# Mutating a nanobody against holo-[acyl-carrier-protein] synthase

The nanobody covers a mostly helical surface of holo-[acyl-carrier-protein] synthase from Ramlibacter. One side is rich in arginines, with hydrophobic residues among them, while the other offers acidic side chains, a tryptophan and a loop with accessible backbone. All structures and outcomes here are model predictions, and none has been measured in the laboratory.

Target sequence: MHSENLINALSNGLALAGAKVVGLGIDIVHIPRIEESIRRVGVRFEQRMFTPAEAAYARGVPGQQAERLAARFAAKEAAIKALSLSEVGVDWRDIEVVRHDDGACSLALHGKALEAARARGVARALVCLSHDGDYAAAVVAVVSDTAEQEGS

Starting nanobody: EVQLQASGGGFVQPGGSLRLSCAASGYTGSIKAMGWFRQAPGKEREFVSAISIRGGGSTYYADSVKGRFTISRDNSKNTVYLQMNSLRAEDTATYYCAPSLSQDLRIDIELVEYWGQGTQVTVSS

Co-folded model of the target and the binder:
Amino acid sequence: MHSENLINALSNGLALAGAKVVGLGIDIVHIPRIEESIRRVGVRFEQRMFTPAEAAYARGVPGQQAERLAARFAAKEAAIKALSLSEVGVDWRDIEVVRHDDGACSLALHGKALEAARARGVARALVCLSHDGDYAAAVVAVVSDTAEQEGS
Amino acid sequence: EVQLQASGGGFVQPGGSLRLSCAASGYTGSIKAMGWFRQAPGKEREFVSAISIRGGGSTYYADSVKGRFTISRDNSKNTVYLQMNSLRAEDTATYYCAPSLSQDLRIDIELVEYWGQGTQVTVSS
Repeated sequence: MHSENLINALSNGLALAGAKVVGLGIDIVHIPRIEESIRRVGVRFEQRMFTPAEAAYARGVPGQQAERLAARFAAKEAAIKALSLSEVGVDWRDIEVVRHDDGACSLALHGKALEAARARGVARALVCLSHDGDYAAAVVAVVSDTAEQEGS
Repeated sequence: EVQLQASGGGFVQPGGSLRLSCAASGYTGSIKAMGWFRQAPGKEREFVSAISIRGGGSTYYADSVKGRFTISRDNSKNTVYLQMNSLRAEDTATYYCAPSLSQDLRIDIELVEYWGQGTQVTVSS
């Protein structure tokens, strides 16, 4: 378990962003349990929970699909906590982990998740992902940007 | 592997009440919510209510049952209950419970991994 890495990523993000945190969430996922969901639900698990890009990334290395999907599941769950969305019923694919060419990840919000973020004055969502052994984890912070208020 | 047993159905007159139970057995450590669904003859299975089994026990209800049904839990028994009051003929259905790995209380029926036998509720004069 890399819990220290999660704490460090959060602290660094808050300090480096110079932004005000208005929501915070963490989730930890047992990778074998996601593997079981893949087996039991089949293709519907990927199709209903993950964007085509997320699913493609997860399948990109044989043997790593469950781990990669578990990290993205954890990110979506952490975002639900950070934005208080448990009773809203957002589409899972409206909370998207975007992996960039340098290996860094960001969180893109769409649809109802984006609407909820805007209603709370959220300018950015920050994500950190990690995994070790049988667990994947994500931290999501949603921040206001007082220098860019009303910019949308 | 989680096993769920729904019970407590029966015959009741309109305006009456029933209380359903859903007992979970096996490993439940990954489950974040439990939900009730129902299926009337000739209709698609539909969401009824869900409760978080972590934290403060947040709840969510379909509009058709809000104010009449109350979902509750007893985590020491791994059991969720559905108190159904002011029952109507349109509440007649087989009622099923299902676990969820997500704290999203609008449980996606297409992600339910298995369905048990359910319990029959019949509301008739």

Residues are numbered sequentially along each chain, without an antibody numbering scheme. Every mutation is in the binder, and each step is compared with the parent sequence, the best design up to that point.

1. The predicted verdict on glutamine 103 to arginine with glutamate 110 to aspartate, both in CDR3, is that binding holds steady. Gln103 hydrogen-bonds to the target's Glu77. Arginine forms salt bridges with Glu77 and Asp27, but also brings its charge close to the target's Lys81. The shorter acid at 110 moves its salt bridge from target Arg44 to Arg48 and loses a backbone hydrogen bond. Gains and losses may cancel, and neither mutation is kept.

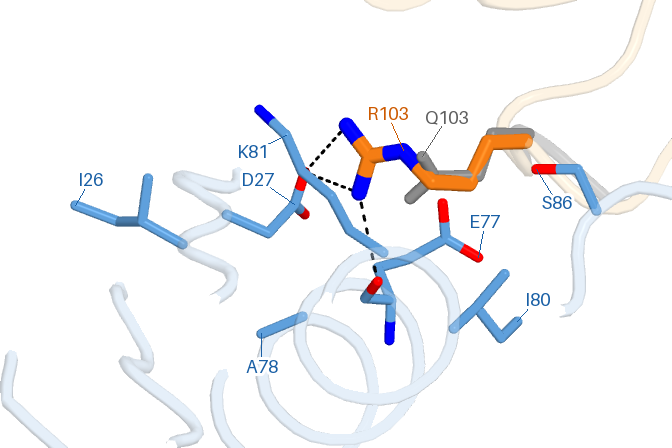
Glutamine 103 to arginine near target Asp27, Glu77 and Lys81, with the old side chain gray, the new one orange and target residues blue. Each close-up shows one of several predicted models, with close polar atoms joined by dashes; the text goes by what most predictions agree on, which may be fewer bonds.

2. Incorporating serine 102 to glycine in CDR3 is expected to leave affinity about the same. Serine hydrogen-bonds to the target's Glu77 and rests against Trp92, whereas glycine only grazes them. The binder's Leu101 gains contact with target Phe73, which may compensate. The parent sequence stays.

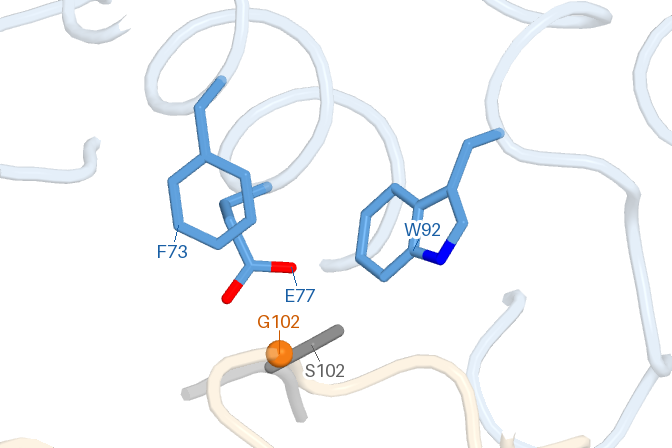
Serine 102 to glycine beside target Phe73, Glu77 and Trp92.

3. The computed binding call for arginine 106 to lysine in CDR3 is a gain. Lysine gives up a hydrogen bond to the backbone of target Val88, while still lying against Gly89 and near the like-charged Lys112. The benefit seems to arise elsewhere: the backbones of binder Thr59 and Gln103 now hydrogen-bond to target Glu87 and Ser86, respectively, and binder Tyr60 meets Gly89. The slimmer side chain may let the nanobody settle against this target loop. Lys106 joins the parent sequence.

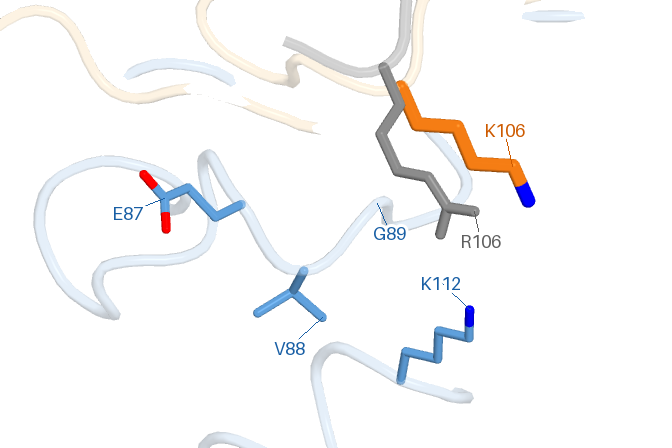
Arginine 106 to lysine with target Val88, Gly89 and Lys112.

4. Against the target, serine 58 to proline in CDR2 makes for a much worse predicted binder. Serine sits against the target's Glu87, which proline hardly reaches, and binder Thr59 and Tyr60 also lose their hold on that loop. Proline restricts the backbone, so it probably bends this stretch out of register. It is discarded.

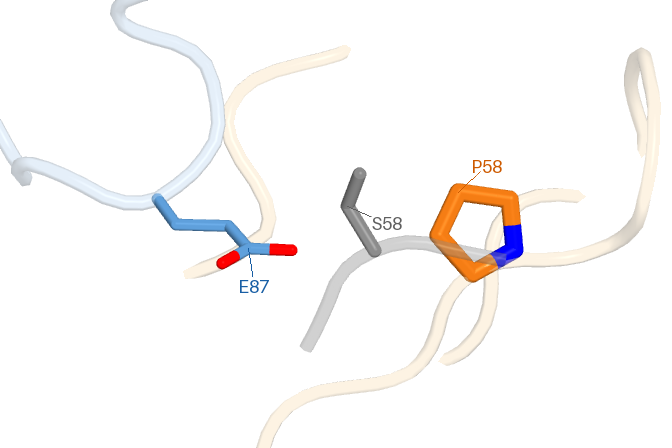
Serine 58 to proline next to target Glu87.

5. The likely effect of serine 102 to alanine is that binding gets weaker. Alanine still touches target Trp92 but cannot hydrogen-bond to Glu77, and the loop contacts gained in step 3 disappear. Glycine lacks the hydroxyl too and is tolerated in step 2, so the missing bond is an incomplete explanation. Perhaps CDR3 can adjust around glycine more easily than around alanine. Serine stays.

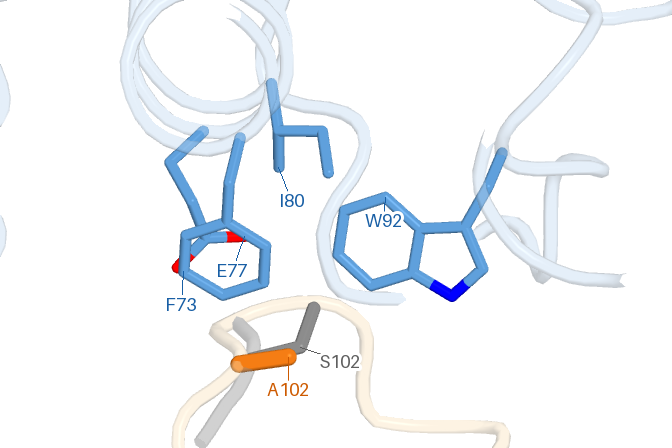
Serine 102 to alanine near target Glu77 and Trp92.

6. Leucine 111 to arginine in CDR3 yields a binder predicted to grip far less firmly than the parent sequence. Leucine nestles against the target's Arg48 and Met49. Arginine keeps both contacts and reaches Trp92, but puts a positive charge in a partly hydrophobic site beside another arginine. That mismatch may explain why the contacts from step 3 are lost again. The mutation is dropped.

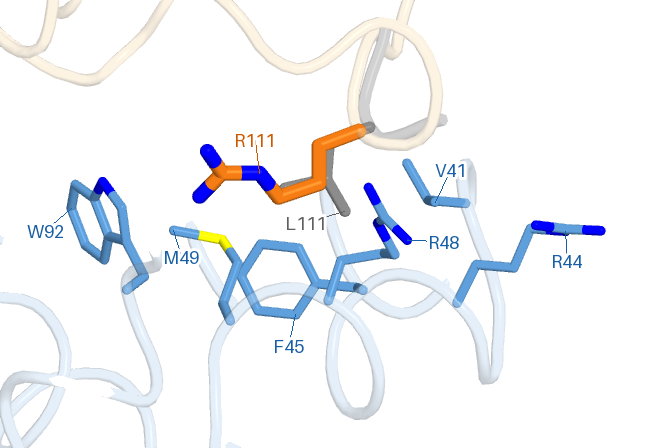
Leucine 111 to arginine among target Phe45, Arg48, Met49 and Trp92.

7. For aspartate 108 to lysine in CDR3, the modelled verdict is that binding worsens sharply. Aspartate forms a salt bridge with target Arg48, while lysine leaves it and hydrogen-bonds to the backbone of Val90. The binder's Glu110 picks up Arg48, but the step 3 contacts go. Charge reversal appears costly beside this basic patch, and aspartate is retained.

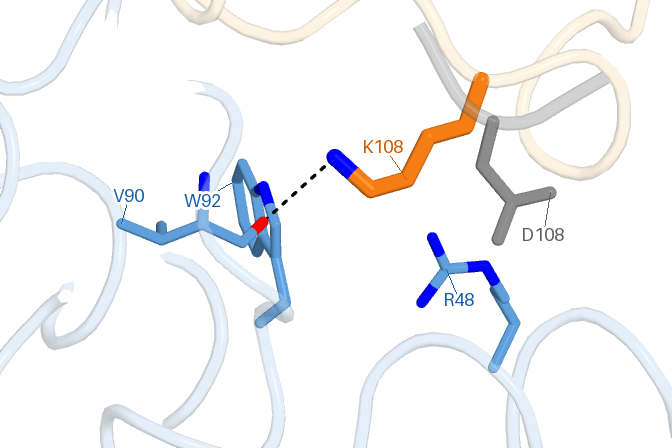
Aspartate 108 to lysine with target Arg48 and Val90.

8. Incorporating glutamine 103 to asparagine is predicted to make little difference to affinity. The shorter amide loses contact with target Lys81 and a hydrogen bond to the backbone of Glu77. It still bonds to the Glu77 side chain, and its own backbone still engages Glu77 and Ser86. Together with step 1, this suggests some freedom in side-chain length here. The parent sequence is unchanged.

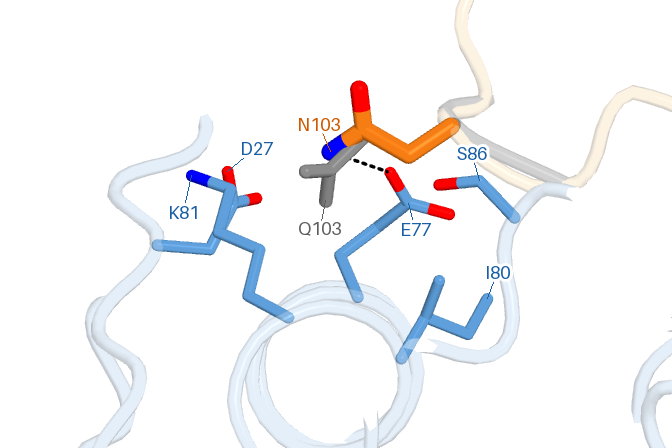
Glutamine 103 to asparagine near target Glu77, Lys81 and Ser86.

9. The predicted call for aspartate 108 to asparagine with glutamate 110 to glutamine is a large loss. The amides resemble the acids in shape but have no charge, and the salt bridges to target Arg48 and Arg44 both vanish. Asn108 finds no stable partner, although Gln110 keeps its backbone hydrogen bond to Arg44. Charge seems to matter, but the cost cannot be divided between the two mutations. Neither is carried forward.

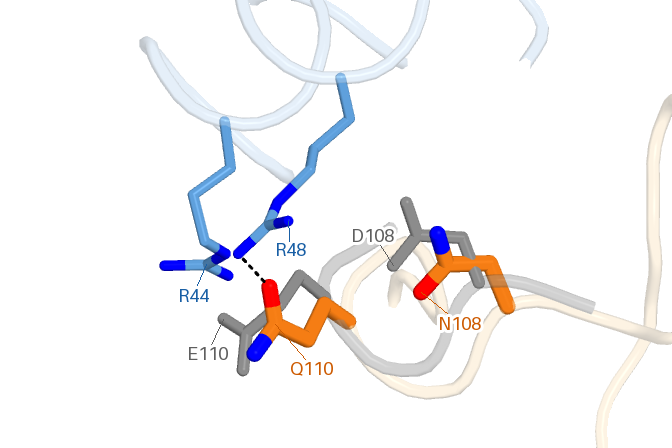
Aspartate 108 to asparagine and glutamate 110 to glutamine facing target Arg44 and Arg48.

10. Aspartate 108 to serine makes for a worse binder in the prediction. Serine replaces the salt bridge to target Arg48 with a hydrogen bond, and binder Glu110 also pairs with that arginine. The penalty is smaller than with lysine, which fits an order of preference from negative through neutral to positive. Asp108 remains.

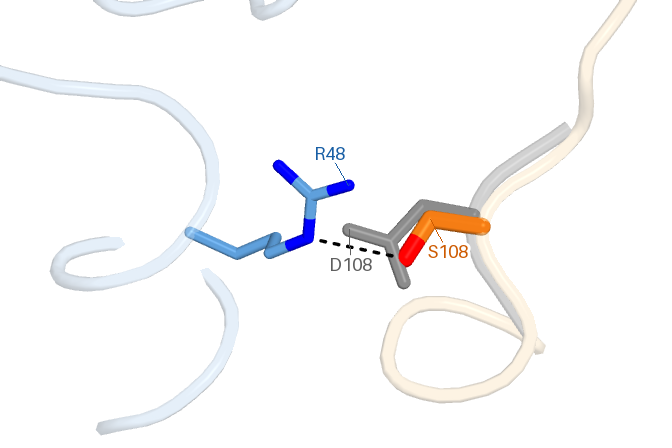
Aspartate 108 to serine beside target Arg48.

11. The expected effect of leucine 111 to tryptophan is that binding gets much weaker. Tryptophan keeps contact with target Met49 but loses Arg48, and the step 3 contacts break. Since arginine also fares badly here, the site may have too little room for a large side chain, even a hydrophobic one. Leucine is kept.

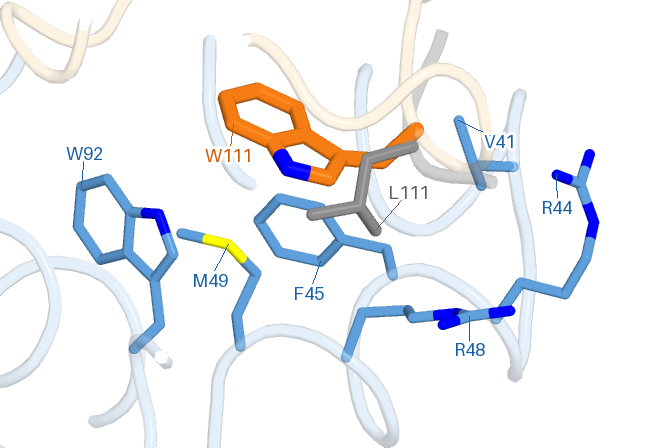
Leucine 111 to tryptophan among target Phe45, Arg48 and Met49.

12. Threonine 59 to isoleucine in CDR2 yields a binder computed to hold on about as firmly as the parent sequence. Both residues hydrogen-bond to target Glu87 through their backbone, so the threonine hydroxyl appears dispensable. The mutation is not adopted.

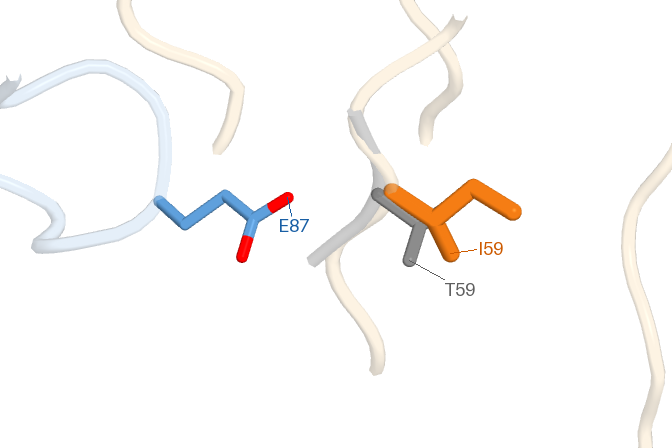
Threonine 59 to isoleucine next to target Glu87.

13. The predicted verdict on lysine 32 to glycine in CDR1 is that binding worsens. Lysine forms salt bridges with the target's Asp27 and Glu77, and glycine makes no lasting contact. The binder's Arg54 takes over both acids, but CDR2 loses its contacts with target Glu87. Recruiting that replacement charge may pull CDR2 out of place. Lys32 stays.

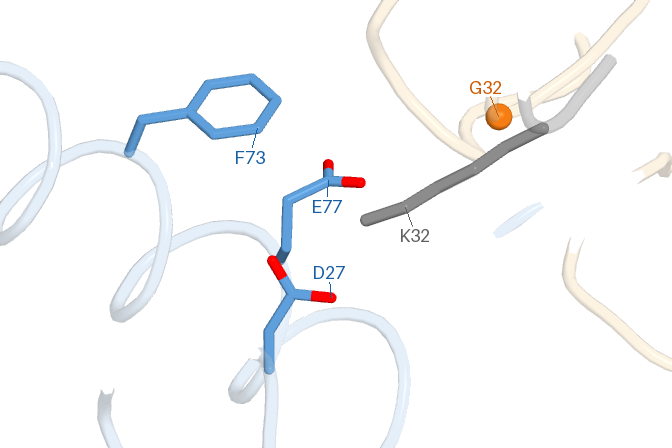
Lysine 32 to glycine near target Asp27 and Glu77.

14. Incorporating leucine 101 to phenylalanine with serine 102 to glycine, both in CDR3, is predicted to boost affinity. Like leucine, phenylalanine lies against target Arg33, and an aromatic ring can interact favorably with arginine's charged group. Glycine gives up the hydrogen bond to target Glu77, while binder Gln103 and Asp104 gain packing against Glu77 and Trp92, respectively. Glycine alone is neutral on the earlier parent in step 2, but phenylalanine is not tested alone, so the gain belongs to the pair. Both enter the parent sequence.

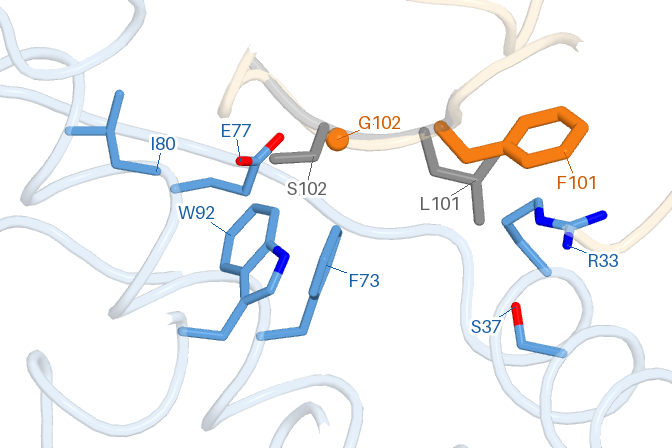
Leucine 101 to phenylalanine and serine 102 to glycine with target Arg33, Phe73, Glu77 and Trp92.

15. The modelled binding call for aspartate 104 to asparagine in CDR3 is a gain. Aspartate rests against target Gly89, Val90 and Trp92. Asparagine keeps the Trp92 contact and hydrogen-bonds to the backbone of Val90. A neutral amide can donate as well as accept hydrogen bonds and is easier to bury than a carboxylate, which may suit this spot. Asn104 is carried forward.

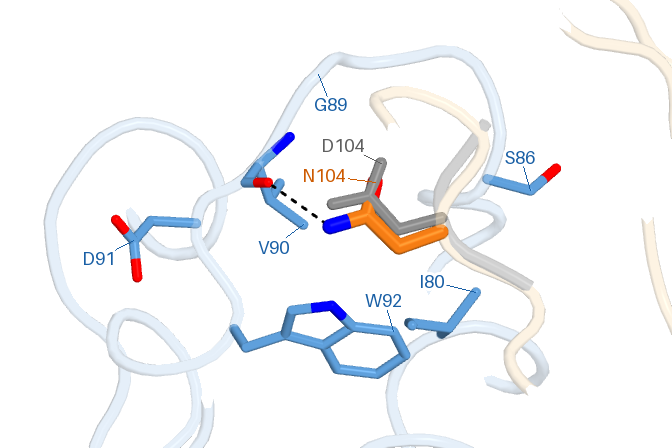
Aspartate 104 to asparagine near target Gly89, Val90 and Trp92.

16. Against the target, serine 30 to glycine in CDR1 makes for an essentially unchanged binder in the model. Serine only brushes target Arg33, so glycine has little to lose. A salt bridge appears between binder Glu1 and target Arg40 without a clear benefit, and the parent sequence stands.

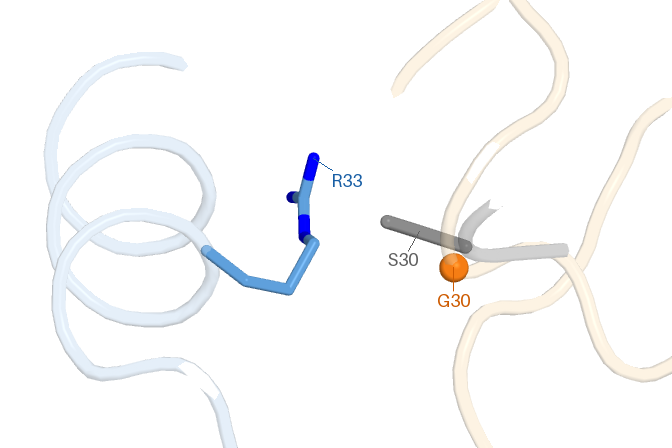
Serine 30 to glycine beside target Arg33.

The best design overall comes from step 15 and carries Phe101, Gly102, Asn104 and Lys106, all in CDR3. It is predicted to bind far better than the starting nanobody, with a confidently modelled interface.

Final nanobody: EVQLQASGGGFVQPGGSLRLSCAASGYTGSIKAMGWFRQAPGKEREFVSAISIRGGGSTYYADSVKGRFTISRDNSKNTVYLQMNSLRAEDTATYYCAPSFGQNLKIDIELVEYWGQGTQVTVSS

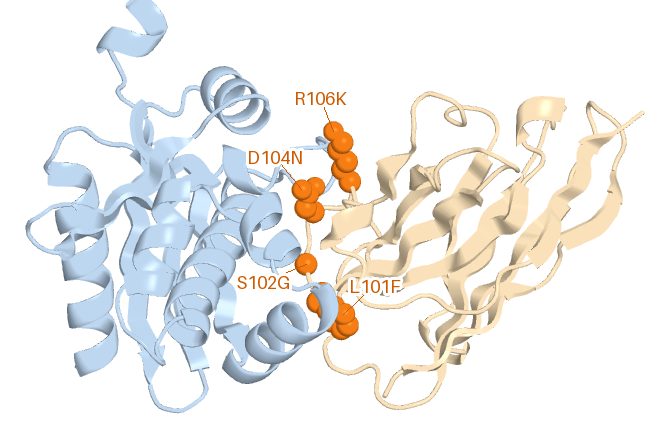
The final complex, with the target pale blue, the binder pale orange and side chains that differ from the start shown as orange spheres.

For this target, the predictions favor matching charge on both sides of the site. The binder's Asp108 and Glu110 face the target's Arg48 and Arg44, and its Lys32 faces Asp27 and Glu77. Binder Glu113 also pairs with target Arg33, though no step tests it. Position 111 does best with the modest hydrophobic bulk of leucine, while 103 accepts several hydrogen-bond donors toward target Glu77.

The models also favor phenylalanine at 101 together with glycine at 102, a neutral amide at 104, and lysine over arginine at 106. Binder residues 58 to 60 should stay seated on the target loop around Glu87 and Gly89, since every design predicted to be worse loses some of that contact. The changes to avoid are proline at 58, alanine at 102, arginine or tryptophan at 111, removing the charge at 32, and neutralizing or reversing the one at 108.